Interviewer: The target is a DUF2188 domain-containing protein from Actinomycetes.

Target sequence: MAKGDVSTYNDDGVWKSKVEGSSRAAHAGGTKAEQQAVGKKMAQERGVEHTIRKLDGTVGEKNSYGNDPNPPRG

Starting minibinder: MTPEQILQFFYFILEEAANEPGASPSSLTDFADSLFDIIDNMGLSPPTRQFLNRELVKRFKKLKKRIKKRKN

This is the structural model for those sequences.
Amino acid sequence: MAKGDVSTYNDDGVWKSKVEGSSRAAHAGGTKAEQQAVGKKMAQERGVEHTIRKLDGTVGEKNSYGNDPNPPRG
Amino acid sequence: MTPEQILQFFYFILEEAANEPGASPSSLTDFADSLFDIIDNMGLSPPTRQFLNRELVKRFKKLKKRIKKRKN
Repeated sequence: MAKGDVSTYNDDGVWKSKVEGSSRAAHAGGTKAEQQAVGKKMAQERGVEHTIRKLDGTVGEKNSYGNDPNPPRG
Repeated sequence: MTPEQILQFFYFILEEAANEPGASPSSLTDFADSLFDIIDNMGLSPPTRQFLNRELVKRFKKLKKRIKKRKN
């Protein structure tokens, strides 16, 4: 299920993050590391997967925050 | 160094990677991704880094297309 997942990618030299299903990037700019951190926060808040894409659009890194891991109350 | 001097240096090493006999679209992508990481850590002003990112992405796309034609 890609709906609601977060993708961080490079658009013509600009790093961006968007929620899959959205028609536009929610955030743009900064270094790769900065925008990757933005995308990670987005994915963590939503409990979804975060895909970080290489310069050619292929998957470079994928992190899951959406499995229900039971982050315990302790 | 001026932004143009930095750009020419990165152009040169990107061209060299693309000209390797075993170069592929994926190997060039991995190399270019590593170059962007280096640029991010050079402490450049945001406008200079943006300039380099834009110009290098343009060159990367041209070189990747050239590799794909060579492999066909």

Designer: All structures and binding effects here are predicted by computation, not measured in a laboratory.

Interviewer: The first design is F60Y. The binder's Phe60, in helix 3, touches target Leu55 and Asp56. What happens?

Designer: Predicted binding is weaker. Tyr60 keeps Leu55 but loses Asp56, and the binder's Thr29 and Asp40 lose their hydrogen bonds to the target. The added hydroxyl may nudge the binder out of position. The starting design remains the parent, the one each new design is built on and compared with.

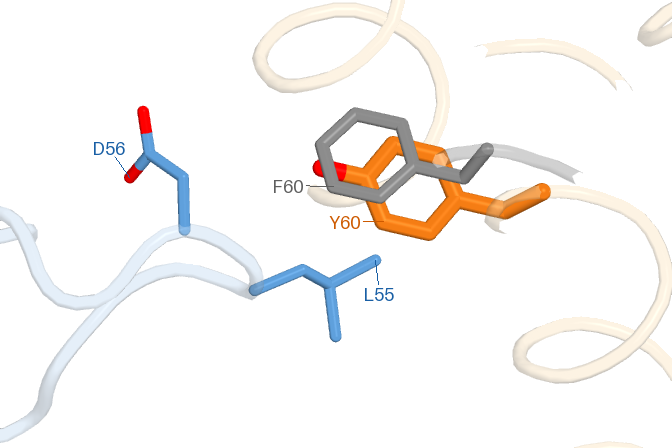
F60Y beside target Leu55 and Asp56, with the old side chain gray, the new one orange and target residues blue. Each close-up shows one of several predicted models, with close polar atoms joined by dashes; some don't hold up in repeat predictions, and the text doesn't count them.

Interviewer: What about D33M, in helix 2? The binder's Asp33 forms a salt bridge with target Lys32.

Designer: The modelled interaction is essentially unchanged, so the parent stays. Met33 lies against target Trp15, Lys32, Lys54 and Leu55. The new nonpolar contact probably just offsets the lost charge pair.

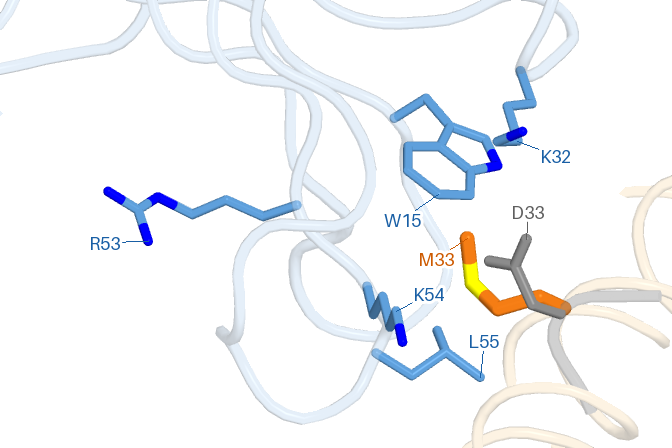
D33M with target Trp15, Lys32, Arg53, Lys54 and Leu55.

Interviewer: Next is T29D+F60K+K64N. All three original residues touch target Asp56, Thr29 through a hydrogen bond. Thr29 also meets target Lys54, and Phe60 target Leu55.

Designer: This is a much poorer predicted binder, with no reliable placement on the target. An acid near Asp56 and the loss of a ring beside Leu55 could both hurt, but their effects can't be separated.

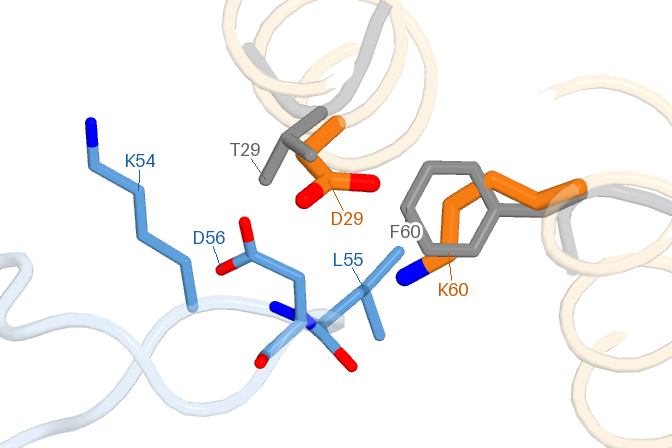
T29D and F60K, laid onto the parent's pose, with target Lys54, Leu55 and Asp56.

Interviewer: And A32E+F36Y+N53S? The binder's Ala32 grazes target Leu55, Phe36 rests against it, and Asn53 meets target Gly13.

Designer: The predicted effect is strongly negative, and the binding arrangement is again uncertain. Extra polarity around the hydrophobic Leu55 is a plausible cause, though no single substitution can be blamed.

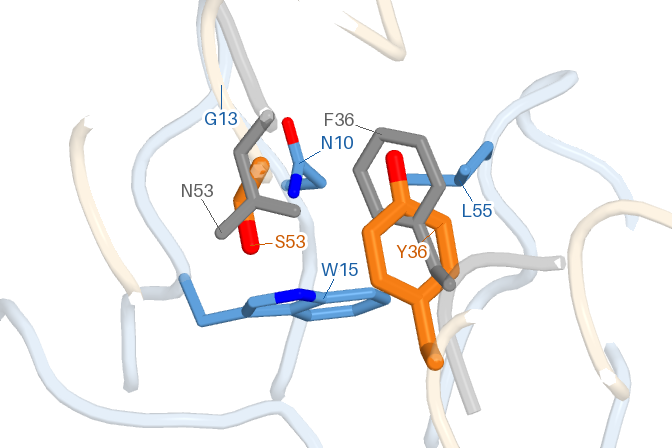
F36Y and N53S with target Asn10, Gly13, Trp15 and Leu55.

Interviewer: How does F9I+F36Q fare? Phe9, in helix 1, has no lasting target contact, while Phe36 leans on target Leu55.

Designer: The modelled interaction gets weaker. Gln36 leaves Leu55 and hydrogen-bonds to target Trp15, which probably doesn't repay the lost hydrophobic contact. Ile9 stays off the interface, but could affect the binder's fold.

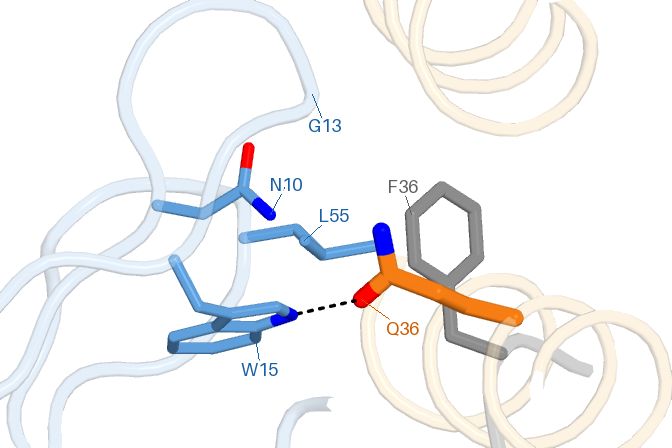
F36Q with target Asn10, Gly13, Trp15 and Leu55.

Interviewer: Take D33L+K64N. Asp33 pairs with target Lys32, and Lys64 touches target Asp56.

Designer: Predicted binding is far weaker, with no dependable model of the complex. Methionine was tolerated at 33, so losing the salt bridge seems insufficient to explain it. Branched leucine may fit badly, or Lys64 may matter here.

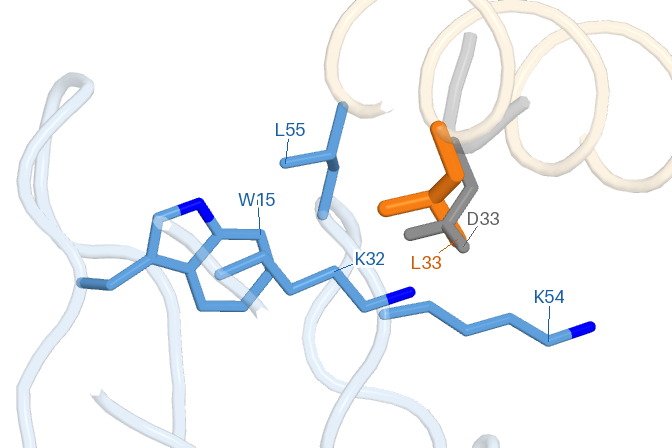
D33L with target Trp15, Lys32, Lys54 and Leu55.

Interviewer: Now F36L+F60Y+K68A. Both phenylalanines contact target Leu55, Phe60 also reaches target Asp56, and Lys68 has no steady partner.

Designer: This is a better predicted binder and becomes the parent. Leu36 and Tyr60 both sit against Leu55, although the binder's Thr29 loses its hydrogen bond to Asp56. Ala68 stays clear of the target. Since F60Y alone was unfavorable, the gain presumably depends on one or both of the other substitutions. Leucine may offer a snugger hydrophobic fit.

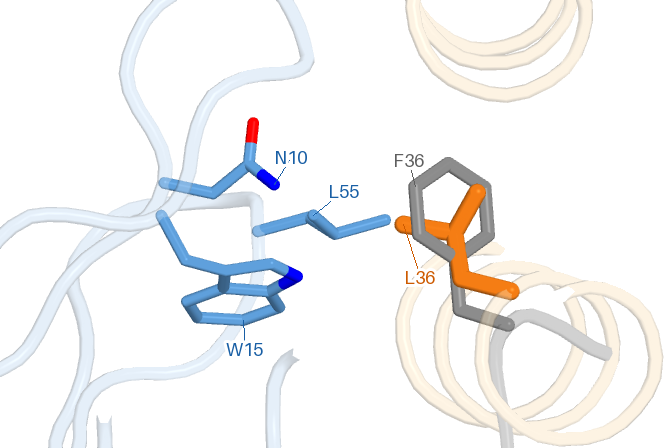
F36L with target Asn10, Trp15 and Leu55.

Interviewer: What does R49L do? In this parent, Arg49 of helix 3 hydrogen-bonds to the backbone of target Gly30 and touches target Thr31.

Designer: Its predicted effect is negative. Leu49 still reaches Thr31, but its side chain cannot donate a hydrogen bond. The binder's Asp40 also loses its hold on target Thr31 and the Lys32 backbone. New polar contacts elsewhere apparently don't compensate.

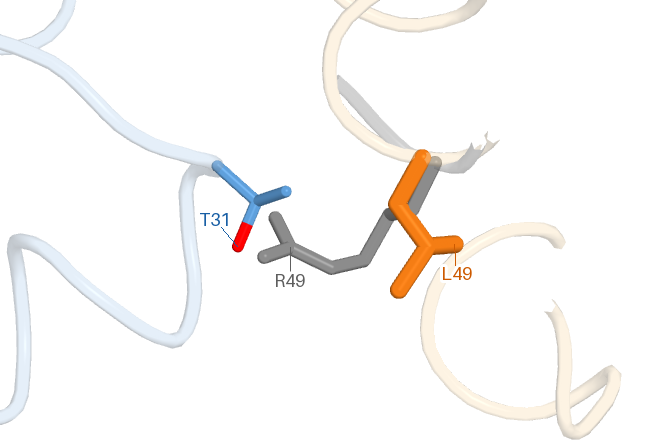
R49L near target Thr31, with the parent laid onto the new pose.

Interviewer: Then D30E, where the binder's Asp30 has a salt bridge to target Lys54?

Designer: Predicted binding stays about level, and Asp30 is retained. The longer Glu30 only brushes Lys54, which suggests that this particular bridge contributes little.

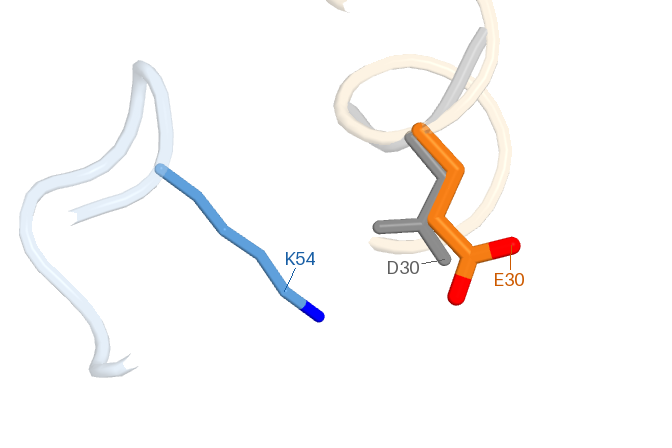
D30E with target Lys54.

Interviewer: Consider V57T. The binder's Val57 rests against Asp12 and Gly13 in a target loop.

Designer: The modelled interaction gets much weaker. Thr57 makes only glancing contact with target Asn10, Gly13 and Leu55. Threonine is nearly valine's size, so the likely problem is swapping a methyl for a hydroxyl, which is costly to shield from water without a partner.

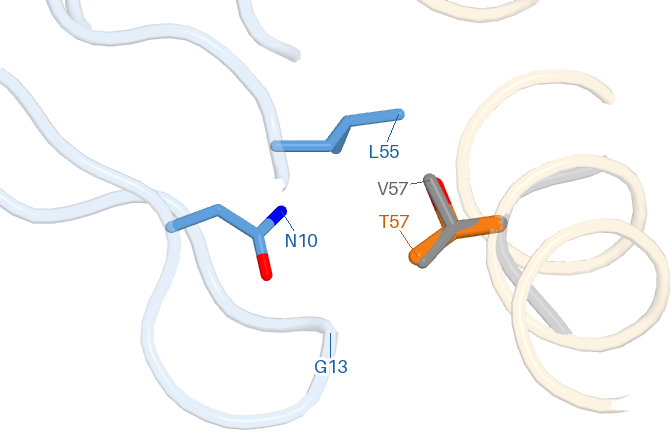
V57T near target Asn10, Gly13 and Leu55, with the parent laid onto the new pose.

Interviewer: What about T29Y+R54T+V57K? Thr29 touches target Lys54 and Asp56. The binder's Arg54 skims the target's Asp12 and Gly13, where Val57 sits.

Designer: It is a far poorer predicted binder, and its position on the target is unresolved. A charged residue at 57 is a reasonable suspect given the threonine result, but the bulky Tyr29 or the loss of Arg54 could contribute.

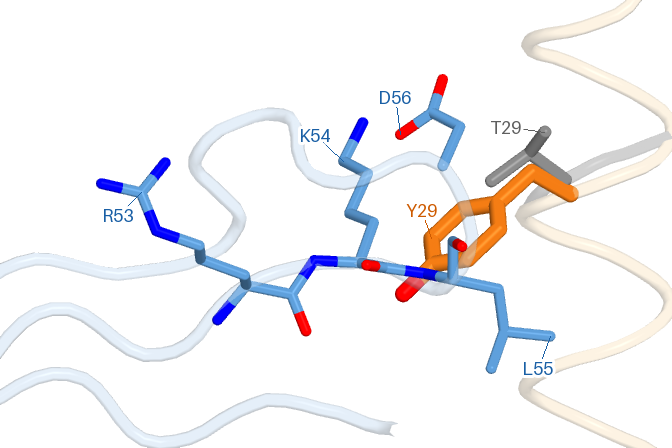
T29Y, laid onto the parent's pose, with target Arg53, Lys54, Leu55 and Asp56.

Interviewer: Next, L36E replaces a leucine lying against target Leu55.

Designer: Predicted binding is much weaker. Like glutamine earlier, Glu36 abandons Leu55 and hydrogen-bonds to target Trp15. This lone substitution supports the inference that position 36 needs a nonpolar side chain.

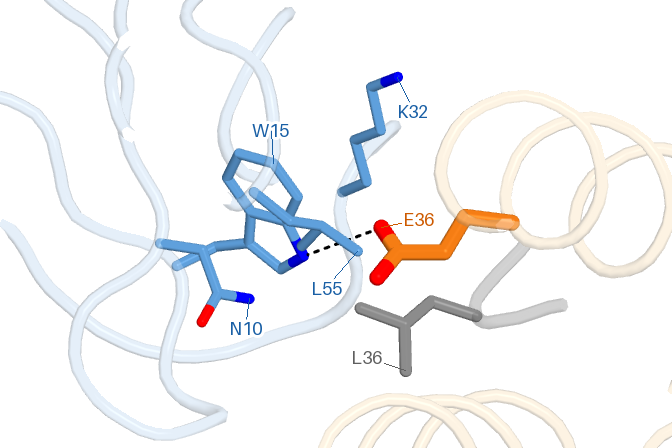
L36E with target Asn10, Trp15, Lys32 and Leu55.

Interviewer: And D40E? Asp40, in helix 2, touches target Thr31 and accepts a hydrogen bond from the target's Lys32 backbone.

Designer: The predicted effect is negative. Glu40 hydrogen-bonds to Thr31 instead and reaches target Ala33, while the binder's Asn53 slips off target Gly13. The charge is unchanged, so aspartate's shorter reach probably suits that backbone better.

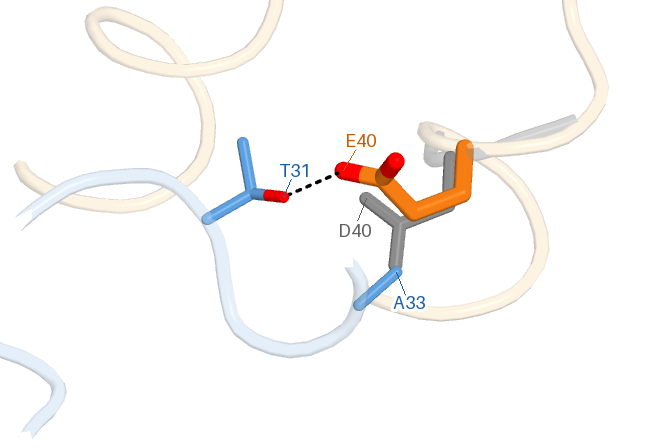
D40E near target Thr31 and Ala33, with the parent laid onto the new pose.

Interviewer: How about Y60H, with Tyr60 resting on target Leu55?

Designer: That makes a poorer predicted binder. His60 still touches Leu55, but its smaller, more polar ring may cover it less well. The binder's Asp40 also loses its hydrogen bond to the target backbone.

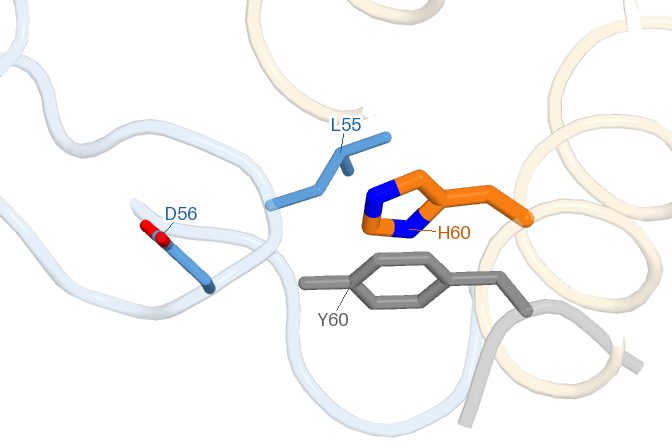
Y60H with target Leu55 and Asp56.

Interviewer: Now T29A. The binder's Thr29 contacts target Lys54 and Asp56.

Designer: The modelled interaction gets weaker. Ala29 keeps Asp56 but no longer reaches Lys54, and the binder's Asp40 again loses its backbone bond. Threonine's extra bulk may help seat helix 2.

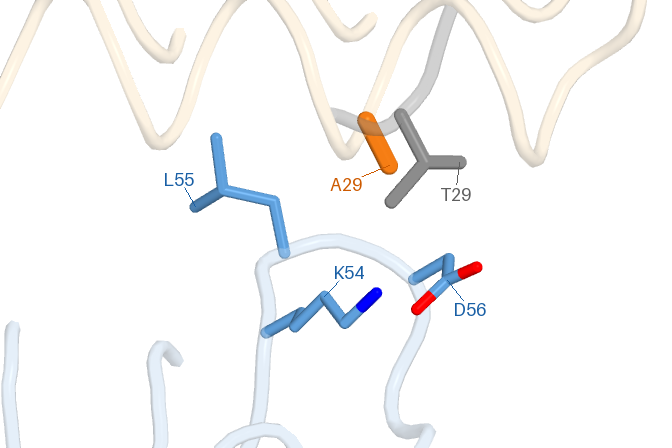
T29A with target Lys54, Leu55 and Asp56.

Interviewer: D33M comes up again, now on the parent carrying F36L+F60Y+K68A. Asp33 still pairs with target Lys32.

Designer: This time predicted binding is stronger, and the design becomes the parent. Met33 nestles against target Trp15, Lys54 and Leu55, and the binder's Val57 now reaches Leu55 too. Flexible methionine may complete a hydrophobic cluster with its new neighbors. The same substitution was neutral earlier, so its value depends on the rest of the binder.

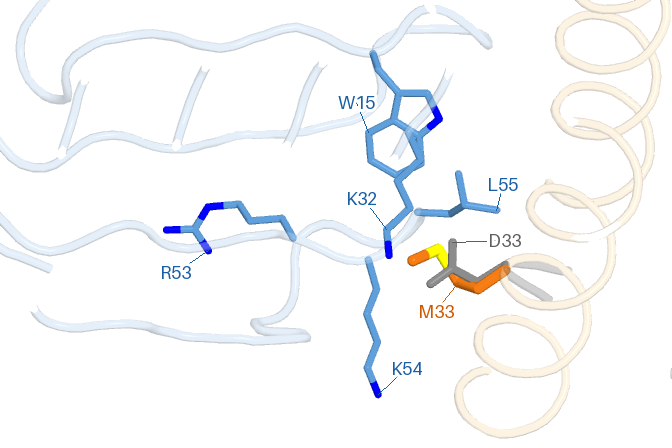
D33M with target Trp15, Lys32, Arg53, Lys54 and Leu55.

Interviewer: What follows from M33W+N53Y? Met33 touches target Trp15, Lys54 and Leu55, and the binder's Asn53 lightly meets target Gly13.

Designer: The predicted effect is sharply negative. Trp33 leaves Trp15 and Leu55 for target Lys32, Ile52, Arg53, Lys54 and Gly60. Tyr53 touches Gly13 and Trp15 and hydrogen-bonds to the Lys32 backbone. Meanwhile, the binder's Arg49 loses its bond to target Gly30, and Val57 loses Leu55. Either large ring, or both, may disrupt the fit despite the new contacts.

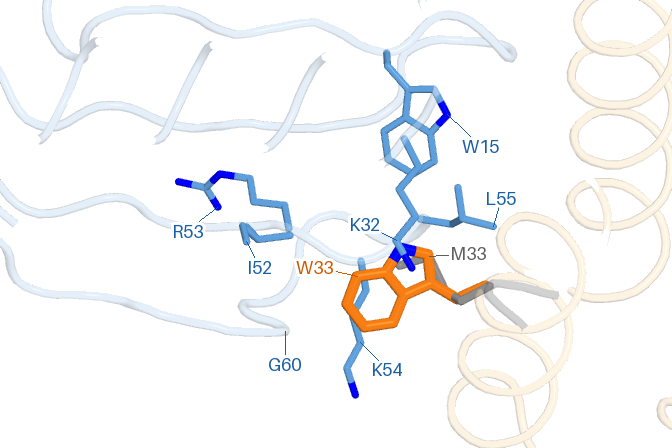
M33W with target Trp15, Lys32, Ile52, Arg53, Lys54, Leu55 and Gly60.

Interviewer: And K58R+N72Q? Neither Lys58 in helix 3 nor Asn72 at the binder's tail holds a steady target contact.

Designer: The modelled interaction gets stronger, and both substitutions are kept. Arg58 forms a salt bridge with target Asp12, perhaps helped by arginine's longer reach and broad charged tip. Gln72 remains off the interface. The bridge is the likelier explanation, although neither substitution appears alone.

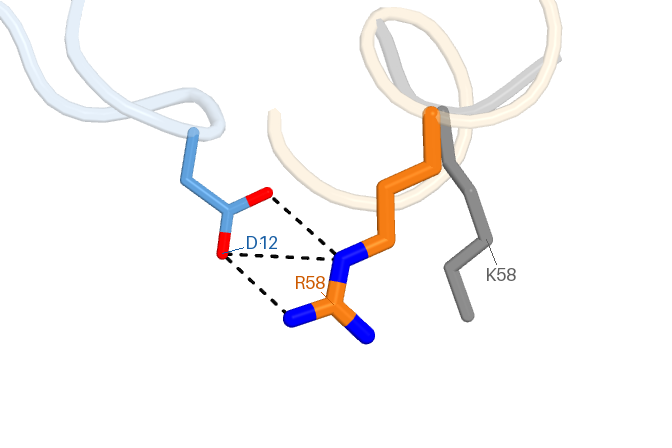
K58R with target Asp12.

Interviewer: Which design is best overall?

Designer: That last one, which carries D33M+F36L+K58R+F60Y+K68A+N72Q. Its predicted binding is much stronger than the starting design's, and its interface is modelled with confidence.

Final sequence: MTPEQILQFFYFILEEAANEPGASPSSLTDFAMSLLDIIDNMGLSPPTRQFLNRELVRRYKKLKKRIAKRKQ

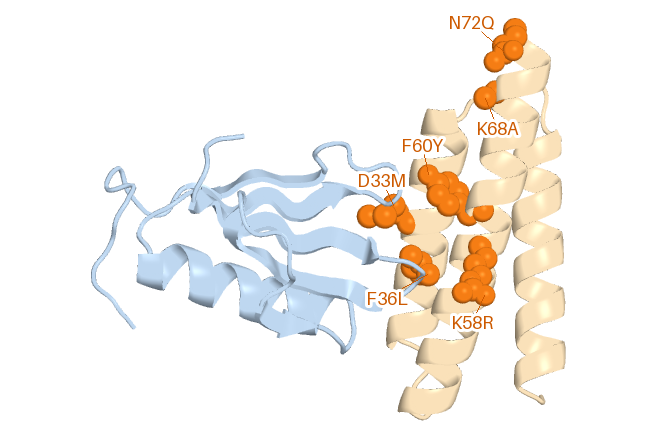
The final complex, with the target pale blue, the binder pale orange and side chains that differ from the start as orange spheres.

Interviewer: So what does this target want from a binder?

Designer: The predictions favor a hydrophobic cluster around target Leu55 and neighboring Trp15. On the binder, that means flexible methionine at 33, leucine at 36, valine at 57 and an aromatic ring at 60, where tyrosine works in this combination.

Around that cluster, they favor polar side chains of the right length. The binder's Asp40 and Arg49 hydrogen-bond to the target backbone at Lys32 and Gly30, respectively. Its Gln50, Asn53 and Arg58 engage the target's Asp12–Gly13 loop, and Thr29 rests on target Lys54 and Asp56. Position 30 accepts either acid.

They disfavor polar side chains at 36 or 57, histidine at 60, a longer acid at 40, leucine at 49, alanine at 29, and large rings at 33 and 53 together. Several poorer predicted binders gain contacts while losing Asp40's backbone bond, so preserving that bond and the cover over Leu55 appears more valuable than simply touching more of the target.